Seminar notes: editing a small helical binder against a UspA domain protein

The target is a UspA domain protein from Ignicoccus, and the binder is a 94-residue minibinder.

Target sequence: MKKALVAVDGSEYSKYAVEYVSDLLNKDSWEVVVLHVIPSMEEFGIESVAPPSLVAQLLEELKENAKKIVEESAKVFQDKGFKVSTLIKEGHVGKTIVETAKELDADLIALGTRGLSGIKAIILGSVARYVANHAHCPVLVVRKKGA

Starting binder sequence: MKSMSEILKKKMKEVEKLMEEEEDDDKYNFLFLVKIRIMLLEKLAEIRDKAGGKSKKIEKEIKEILKSLKKFFEKKGYDYEELDFFLDQLLNMF

Predicted complex (target, then binder):
Amino acid sequence: MKKALVAVDGSEYSKYAVEYVSDLLNKDSWEVVVLHVIPSMEEFGIESVAPPSLVAQLLEELKENAKKIVEESAKVFQDKGFKVSTLIKEGHVGKTIVETAKELDADLIALGTRGLSGIKAIILGSVARYVANHAHCPVLVVRKKGA
Amino acid sequence: MKSMSEILKKKMKEVEKLMEEEEDDDKYNFLFLVKIRIMLLEKLAEIRDKAGGKSKKIEKEIKEILKSLKKFFEKKGYDYEELDFFLDQLLNMF
């Protein structure tokens, strides 16, 4: 049984990637782990402008939203008969995806992207680039056709 | 008439619509930074409102977040005039 790590953020791009992967993979040969990474508040400089109790409340809201994101994505795979589980982690998004894939001994990492042009890197769009450069296994970057 | 919290909730929905439409990854990331700070401002506004509408400590925290956002706008130079104007209006309230 091969293992696919599917990274999601709740955007239309990750939803498209979930559908694409669910059609591409064979449910009898693949199990799926759906991962959402909450970007660390340190990366956004939030701790320099807000007290710890407020940052904790914000993180609580992000965790509640993360549960909805992974459950919605996992349902797509569940409805198609895949063995599926969900994970929510906090950290640098690309790094956490790569590290989680190593911990799981994943055979594939899949994620959606906004159709980057040029060489620019950003936290959410640059995730695909980081993962492709550092992953231990094949990486499938799904781009939405003709939006 | 509208509370600061209600105004911030509306603005956050506007930012979310901009994010959904944004195809440039750098601009998307900038909008996400704006969204996160608006979420913080919304929570502070609710606390301020429950405390009777004035707290110098909470107002100082609001100012710090707004100043942080203005620095991001200056650094990136993106053309989000409505957001930039909105931040100026909020800063002038304090």
């Amino acid at each position: 049984m091969k293992k696919a790590l599917v990274a999601v953020d709740g955007s239309e791009y990750s939803k498209y990637a979930v559908e694409y992967v669910s059609d591409l993979l064979n449910k009898d040969s693949w199990e799926v782990v759906v991962l959402h990474v909450i970007p660390s508040m340190e990366e956004f400089g939030i701790e320099s402008v807000a007290p710890p109790s407020l940052v904790a409340q914000l993180l609580e809201e992000l965790k509640e939203n993360a549960k909805k994101i992974v459950e919605e994505s996992a349902k797509v795979f569940q409805d198609k008969g895949f063995k599926v589980s969900t994970l929510i982690k906090e950290g640098h998004v690309g790094k956490t995806i790569v590290e989680t894939a190593k911990e799981l001994d994943a055979d594939l990492i899949a994620l959606g992207t906004r159709g980057l042009s040029g060489i620019k890197a950003i936290i959410l769009g640059s995730v695909a680039r980081y993962v492709a450069n550092h992953a231990h296994c094949p990486v499938l970057v799904v781009r939405k056709k003709g939006a | 008439m509208k509370s600061m919290s209600e105004i911030l909730k509306k603005k956050m929905k506007e930012v979310e619509k901009l994010m959904e439409e944004e195809e440039d990854d750098d601009k998307y990331n900038f909008l996400f930074l704006v969204k996160i700070r608006i979420m913080l401002l919304e929570k502070l506004a609710e606390i301020r409102d429950k405390a009777g509408g004035k707290s110098k400590k909470i107002e100082k925290e609001i100012k710090e977040i707004l100043k942080s956002l203005k620095k991001f706008f200056e650094k990136k130079g993106y053309d989000y005039e409505e957001l930039d104007f909105f931040l100026d209006q909020l800063l002038n309230m304090f």

Every structure and every gain or loss described here comes from a structure prediction model's own judgement of the interface; nothing has been measured in the lab.

We start at aspartate 25, near the beginning of the binder's second helix. In the starting design it rests against the target's Gly125, in a loop. The first edit is aspartate 25 to lysine, which swaps a negative charge for a positive one on a longer chain. Computed binding goes down. The model does not settle on a trustworthy placement for the lysine, so there are no new contacts to read. One plausible reason is charge: the target's Arg114 lies in this neighborhood, and a second positive group would be a poor companion for it. The working design stays as it was.

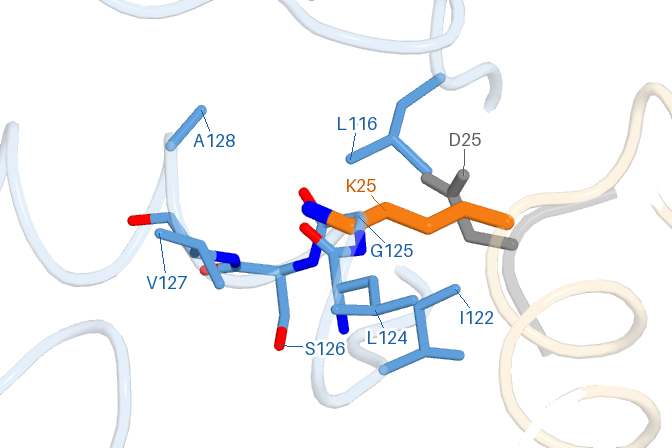
Aspartate 25 to lysine, laid onto the earlier design's pose, with the old side chain in gray, the new one in orange and target residues including Leu116, Gly125 and Val127 in blue. Only one of the repeated predictions is pictured each time, with dashes for its possible hydrogen bonds; the description keeps to bonds found in a majority of the models.

The next round stays at the same position, with aspartate 25 to proline. Proline carries no charge and restricts the backbone. This time predicted binding is essentially unchanged, but the binder shifts on the target. Pro25 now sits against the target's His92 and Tyr130. Binder Leu33 reaches target Glu43, and binder Lys76 forms a salt bridge with that same glutamate. In exchange, binder Tyr28 leaves Arg114, Phe32 leaves Phe44 and Ile36 leaves Ile46. Perhaps the new contacts roughly pay for the lost ones. The edit is not kept.

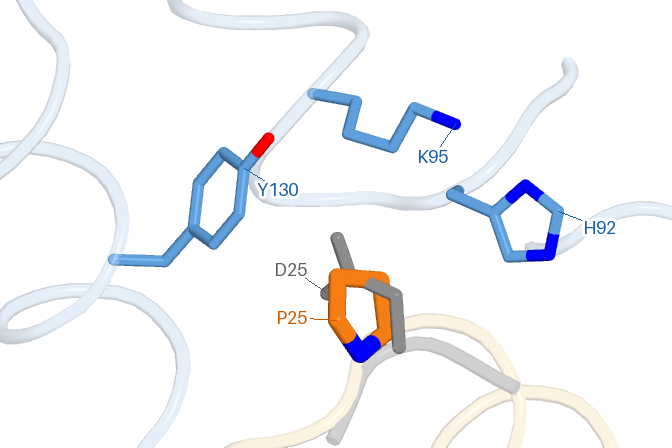
Aspartate 25 to proline, with the old binder laid onto the new pose and target residues His92, Lys95 and Tyr130 drawn.

Now we move two turns along the helix, to leucine 33, which lies against the target's Phe44. The edit is leucine 33 to glycine, which removes the side chain altogether. Glycine usually loosens a helix, so it is worth pausing to guess. The edited design outperforms its parent in silico, and glycine 33 joins the working design. Gly33 itself has almost no contact with Phe44. On the binder's third helix, however, Ser68 now meets target Val49 and Phe72 meets Phe44, while Ile65 lets go of Val49. A likely reading is that losing the bulk lets neighboring parts of the binder settle closer.

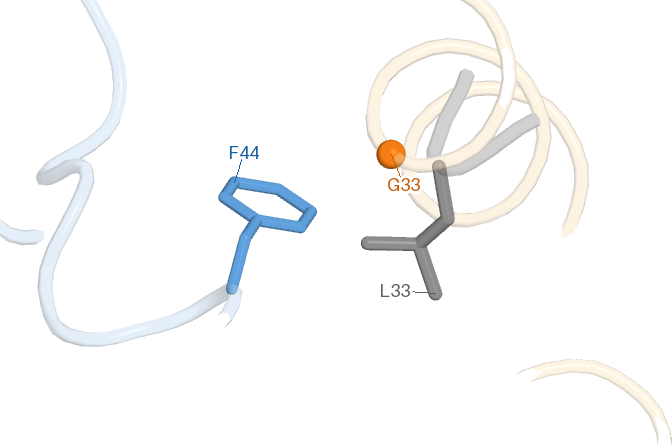
Leucine 33 to glycine, with target residue Phe44 drawn.

Three edits arrive together in the following round: aspartate 25 to tyrosine, glycine 33 to isoleucine and leucine 40 to valine. In the working design, Asp25 touches target Gly125 and forms a salt bridge with Arg114. Gly33 only grazes Phe44. Leu40 fills a greasy patch made by target Ile46, Leu54 and Leu58. The trio is predicted to impair binding severely, and the model offers no reliable placement for any of the new side chains. Tyrosine cannot replace the aspartate's salt bridge, which may contribute, but the three edits cannot be separated. None is carried forward.

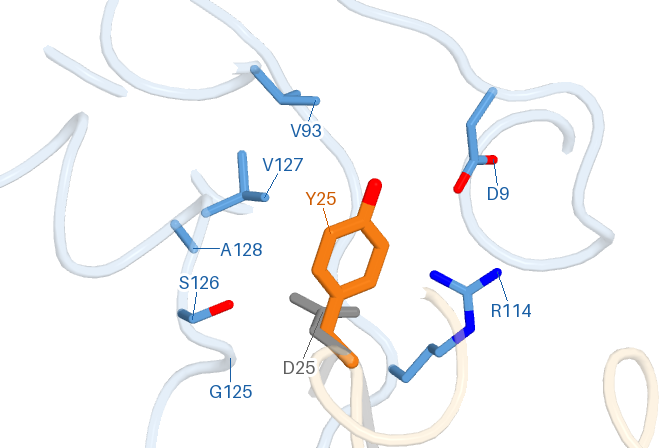
Aspartate 25 to tyrosine, laid onto the earlier design's pose, with target residues including Asp9, Arg114 and Gly125 drawn.

Next come phenylalanine 32 to aspartate, on helix 2, and phenylalanine 72 to leucine, on helix 3. Phe32 nestles among target Pro39, Phe44 and Leu62, and Phe72 also leans on Phe44. With both changed, predicted binding is far weaker, and again no dependable pose emerges. Putting a charge among hydrophobic target residues is a plausible cause, though this pair does not show how much each edit costs. Both phenylalanines stay.

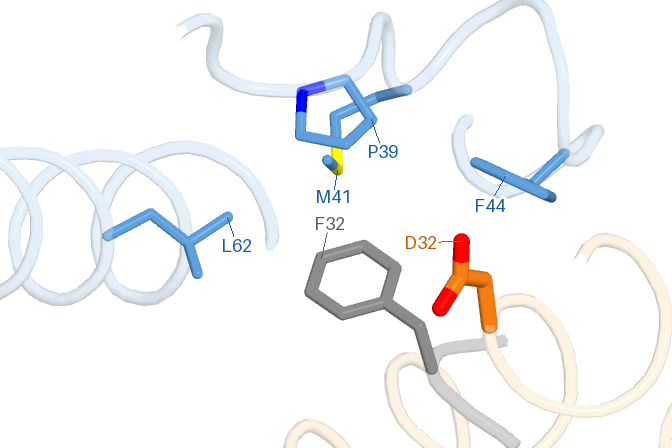
Phenylalanine 32 to aspartate, with target residues Pro39, Met41, Phe44 and Leu62 drawn.

The next edit is glutamate 64 to histidine, on the third helix. Glu64 makes only slight contact with the target's Val49. Computed binding holds level. His64 does make fuller contact with Val49, and binder Asp25 gains a side-chain hydrogen bond to the backbone of target Val127, but Phe72 loses its contact with Phe44. Those changes may simply offset one another. The working design keeps its glutamate.

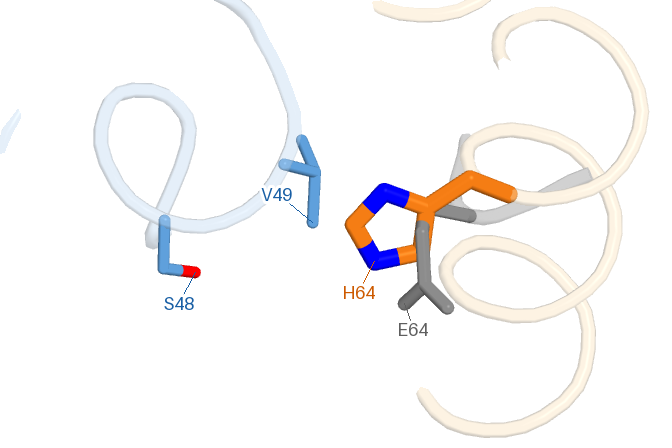
Glutamate 64 to histidine, with target residues Ser48 and Val49 drawn.

Arginine 37 to tyrosine is the next round. On helix 2, the side chain of Arg37 hydrogen-bonds to the backbone of target Phe44 and lies against Ile46. The exchange gives up a positive charge for an aromatic ring. The model sees no real difference in binding. Tyr37 keeps both interactions and adds contact with Phe44. Elsewhere, binder Asn29 picks up a hydrogen bond to target Glu43, while binder Ile36 loses Phe44. Since tyrosine can both hydrogen-bond and offer a hydrophobic face, it seems a fair substitute here, but no more than that. Arginine stays.

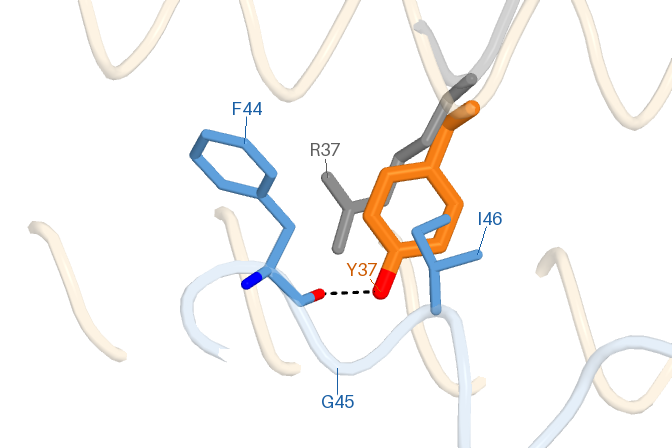
Arginine 37 to tyrosine, with target residues Phe44, Gly45 and Ile46 drawn.

Two helix 2 edits come next: asparagine 29 to histidine and lysine 43 to isoleucine. Asn29 touches target Phe44. Lys43 lies along Leu54 and Gln57 and forms a salt bridge with Glu61. So the pair sacrifices a visible charge interaction. Even so, it is predicted to boost binding, and both edits enter the working design. His29 keeps the contact with Phe44. Ile43 touches Leu54, Gln57, Leu58 and Glu61, although Phe72 loses Phe44. A greasy side chain beside two leucines is a sensible match, but the gain belongs to the pair.

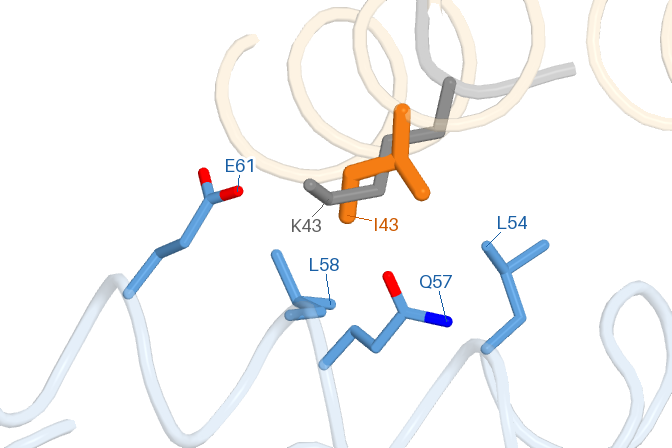
Lysine 43 to isoleucine, with target residues Leu54, Gln57, Leu58 and Glu61 drawn.

With that new background, arginine 37 to tyrosine comes round again. Arg37 is still bonded to the backbone of target Phe44 and still rests on Ile46. Now the edit underperforms in silico. Tyr37 keeps the same two interactions, binder Phe72 regains Phe44, and binder Ile36 loses it. These contacts do not really explain the drop. What the round does show is that an edit's predicted value can depend on its surroundings. Arginine remains.

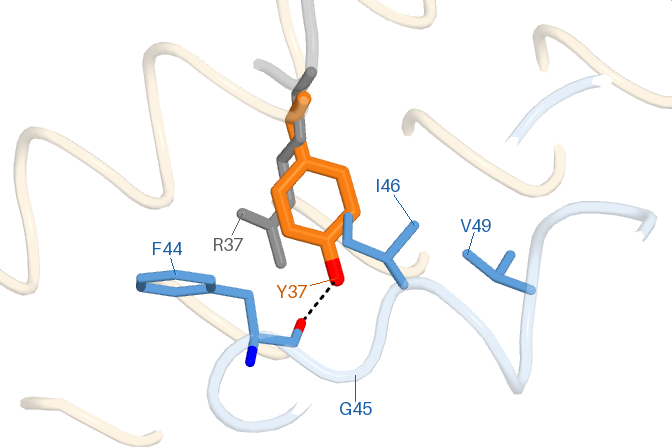
Arginine 37 to tyrosine in the updated design, with target residues Phe44, Gly45, Ile46 and Val49 drawn.

Back at position 33, the edit is glycine 33 to serine, about the smallest polar side chain one could add. Gly33 has only marginal contact with target Phe44. Predicted binding is weaker with serine, whose own contact with Phe44 is just as slight. Perhaps even this little extra bulk or polarity is unwelcome at so close an approach. Glycine is retained.

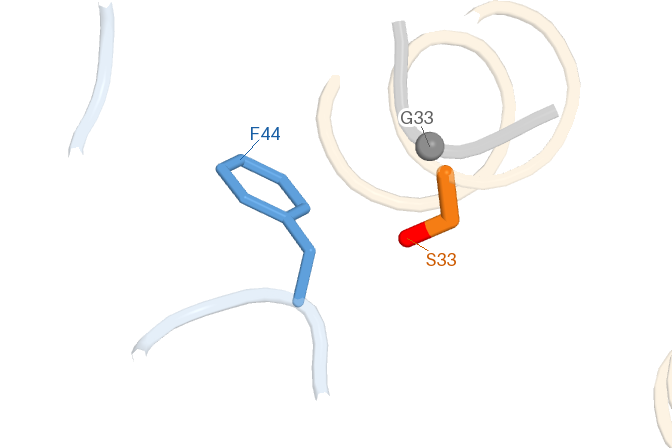
Glycine 33 to serine, with target residue Phe44 drawn.

The following round combines glutamate 20 to arginine on helix 1 with glycine 33 to methionine and arginine 37 to valine on helix 2. Glu20 sits near target Glu12, two like charges close together. Gly33 grazes Phe44, and Arg37 holds its hydrogen bond to the Phe44 backbone and its contact with Ile46. On paper, the arginine at 20 should ease a repulsion. Taken together, though, the edits are predicted to diminish binding drastically, with no believable pose for the new side chains. Valine's side chain cannot hydrogen-bond, which may be part of the trouble, but blame cannot be divided among the three. All are dropped.

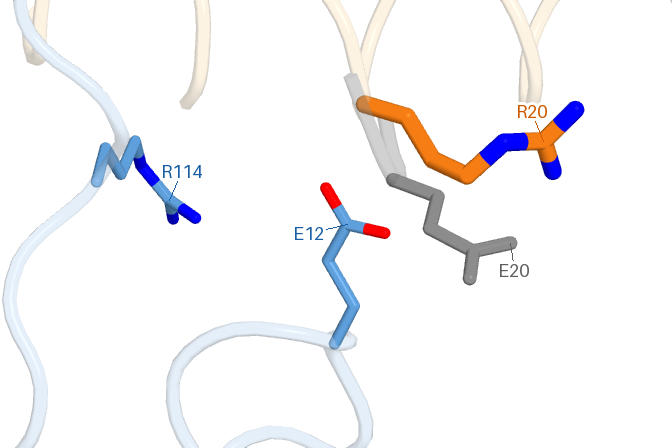
Glutamate 20 to arginine, with target residues Glu12 and Arg114 drawn.

Another triple follows: tyrosine 28 to arginine, isoleucine 36 to alanine and glutamate 64 to histidine. Tyr28 has little more than a glancing contact with target Asp9. Ile36 is busy, touching Met41, Phe44, Ile46, Leu58 and Leu62. Glu64 has no steady partner. Computed binding goes up, and all three edits are carried forward. Arg28 lies against target Arg114 despite the matching charges, Ala36 keeps only Ile46, and His64 meets Val49. Binder Glu20 also touches Ser11 and hydrogen-bonds through its side chain to the backbone of Glu12. The smaller alanine may allow a better overall fit, but no single edit can claim the gain.

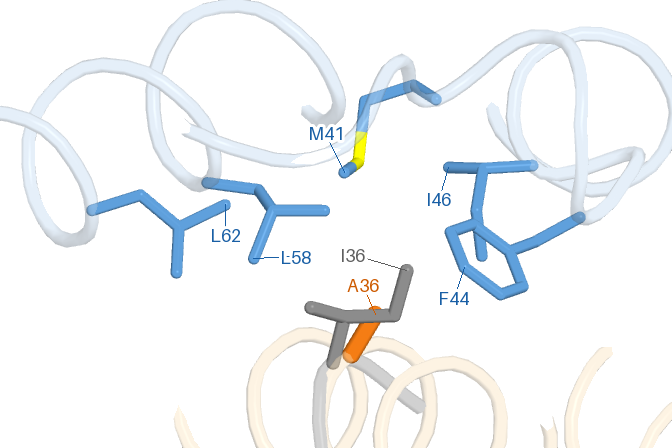
Isoleucine 36 to alanine, with target residues Met41, Phe44, Ile46, Leu58 and Leu62 drawn.

Arginine 37 to tyrosine now returns, paired with glutamate 81 to proline on the fourth helix. Arg37 has its familiar two interactions with target Phe44 and Ile46; Glu81 has no steady contact with the target. Together they are predicted to improve binding, and both are kept. Tyr37 preserves the old interactions, and Pro81 touches nothing on the target. Binder Ile65 gains Val49 and Ala50, and Phe72 gains Phe44, while Glu20 loses its new contacts and Phe32 loses Met41. Tyrosine may suit the altered surroundings better, or proline may act indirectly through the binder's shape; the pair leaves that open.

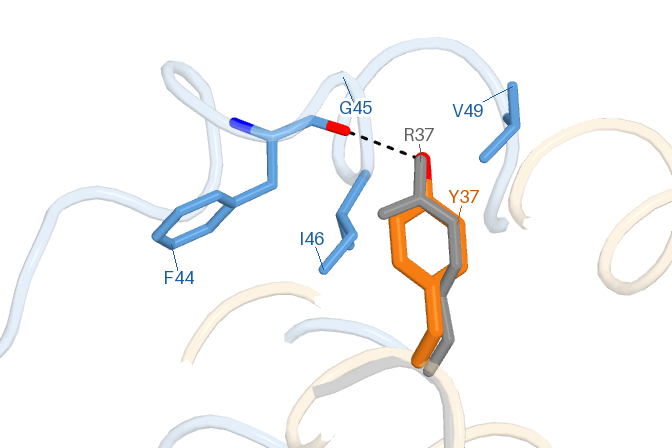
Arginine 37 to tyrosine alongside the proline edit, with target residues Phe44, Gly45, Ile46 and Val49 drawn.

Three edits away from the interface come next: lysine 9 to glutamate on helix 1, and aspartate 84 to glutamate and glutamine 89 to methionine on helix 4. None of the old residues steadily touches the target. Predicted binding barely moves, and the new residues find no target partners either. That fits positions remote from the contact surface. The working design is unchanged.

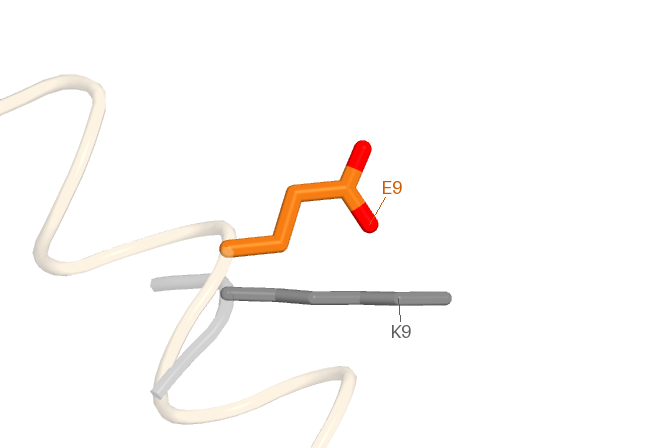
Lysine 9 to glutamate, with no target residue close enough to be drawn.

We return to position 25 with aspartate 25 to phenylalanine. By now Asp25 touches target Gly125 and its side chain hydrogen-bonds to the backbone of Ser126 and Val127. The phenylalanine version is predicted to bind less well. Phe25 finds Val93 and Val127 instead. Binder Arg28 leaves Arg114 for a salt bridge with Asp9, and Ile65 loses Val49. Phenylalanine's side chain cannot make the aspartate's hydrogen bonds, a likely part of the cost. Aspartate stays.

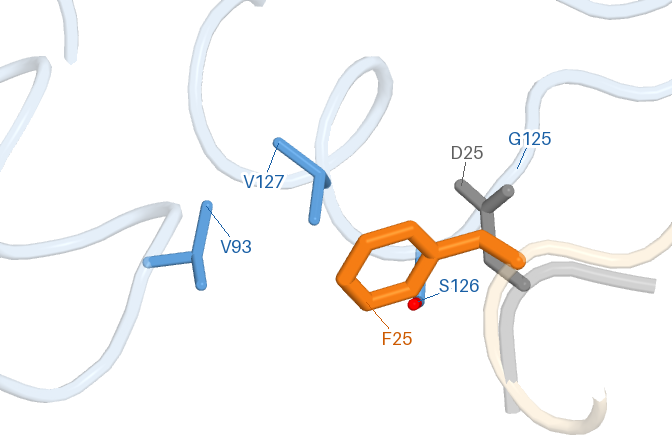
Aspartate 25 to phenylalanine, with target residues Val93, Gly125, Ser126 and Val127 drawn.

The next round pairs methionine 1 to serine, in the loose start of the chain, with lysine 13 to glutamate on helix 1. Neither old residue has a steady target contact. Computed binding stays where it was, and neither new residue gains a contact. Again, distance from the target is the simplest explanation, and the edits are not adopted.

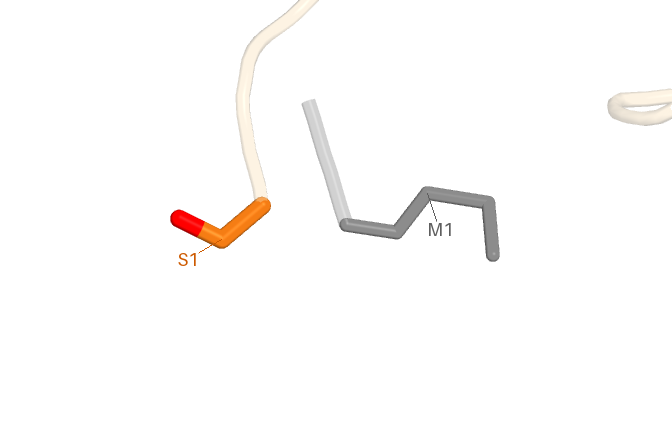
Methionine 1 to serine, with no target residue close enough to be drawn.

Then come glycine 33 to lysine and serine 68 to threonine. Gly33 still barely meets target Phe44, and Ser68 rests on Val49. Predicted binding falls steeply. Lys33 does lie against Phe44, and Thr68 keeps Val49. Binder Phe32, Ala36 and Tyr37 gain contacts with Met41, Phe44 and Val49 respectively. But Asp25 loses Gly125 and its bond to the Ser126 backbone, and Arg28 loses Arg114. A long, charged side chain at 33 may push the binder out of its preferred fit, though threonine's share is unknown. Both edits are dropped.

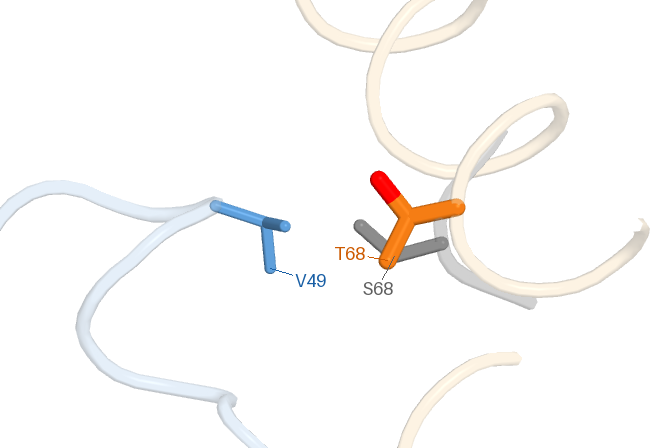
Serine 68 to threonine, with target residue Val49 drawn.

That was the last round. The overall best is the design that took on tyrosine 37 and proline 81. It also carries arginine 28, histidine 29, glycine 33, alanine 36, isoleucine 43 and histidine 64, and its predicted binding is far stronger than the starting design's.

Final binder sequence: MKSMSEILKKKMKEVEKLMEEEEDDDKRHFLFGVKAYIMLLEILAEIRDKAGGKSKKIEKEIKHILKSLKKFFEKKGYDYPELDFFLDQLLNMF

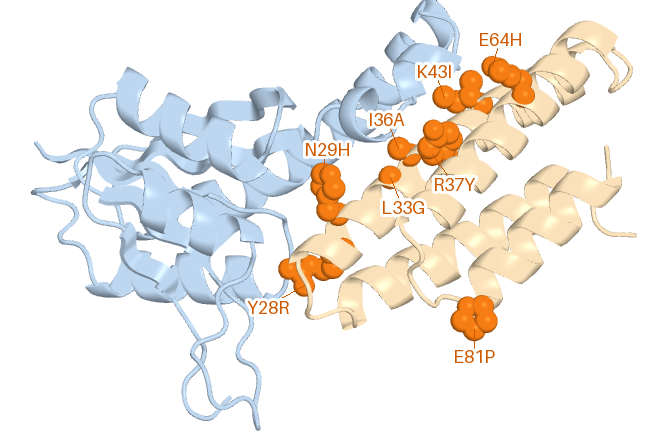
The whole final complex, with the target in pale blue, the binder in pale orange and the side chains that differ from the start shown as orange spheres.

So what does this target want from a binder? The predictions favor a second helix that presents greasy side chains to the target's hydrophobic surface. Phe32 covers Pro39, Phe44 and Leu62; Leu40 covers Ile46, Ala50, Leu54 and Leu58; Ile43 lies by Leu54. Replacing Phe32 with a charged residue, or shortening Leu40, appears only in combinations that fare badly, so those lessons are suggestive. At position 25, the predictions favor aspartate, which can bond to the backbone of Ser126 and Val127. Lysine and phenylalanine each cost binding alone, and proline holds level only by shifting the pose.

Position 33 wants glycine. Serine alone is worse, and isoleucine, methionine and lysine all appear in combinations that do much worse. Position 37 wants a side chain that can reach the Phe44 backbone and rest on Ile46. Arginine and tyrosine both do so, but which is preferred depends on the rest of the design. On the third helix, His64, Ile65 and Ser68 gather around Val49, while Phe72 meets Phe44. These look like supporting contacts, and histidine 64 alone changes little.

The advice, then, is to keep the greasy contacts, keep aspartate at 25 and leave 33 bare. Avoid adding bulk or charge where the helix comes close, and expect little from edits at far-off positions such as 1, 9, 13, 84 and 89. Above all, retest an edit when its neighbors change, because the contacts alone do not always foretell the prediction.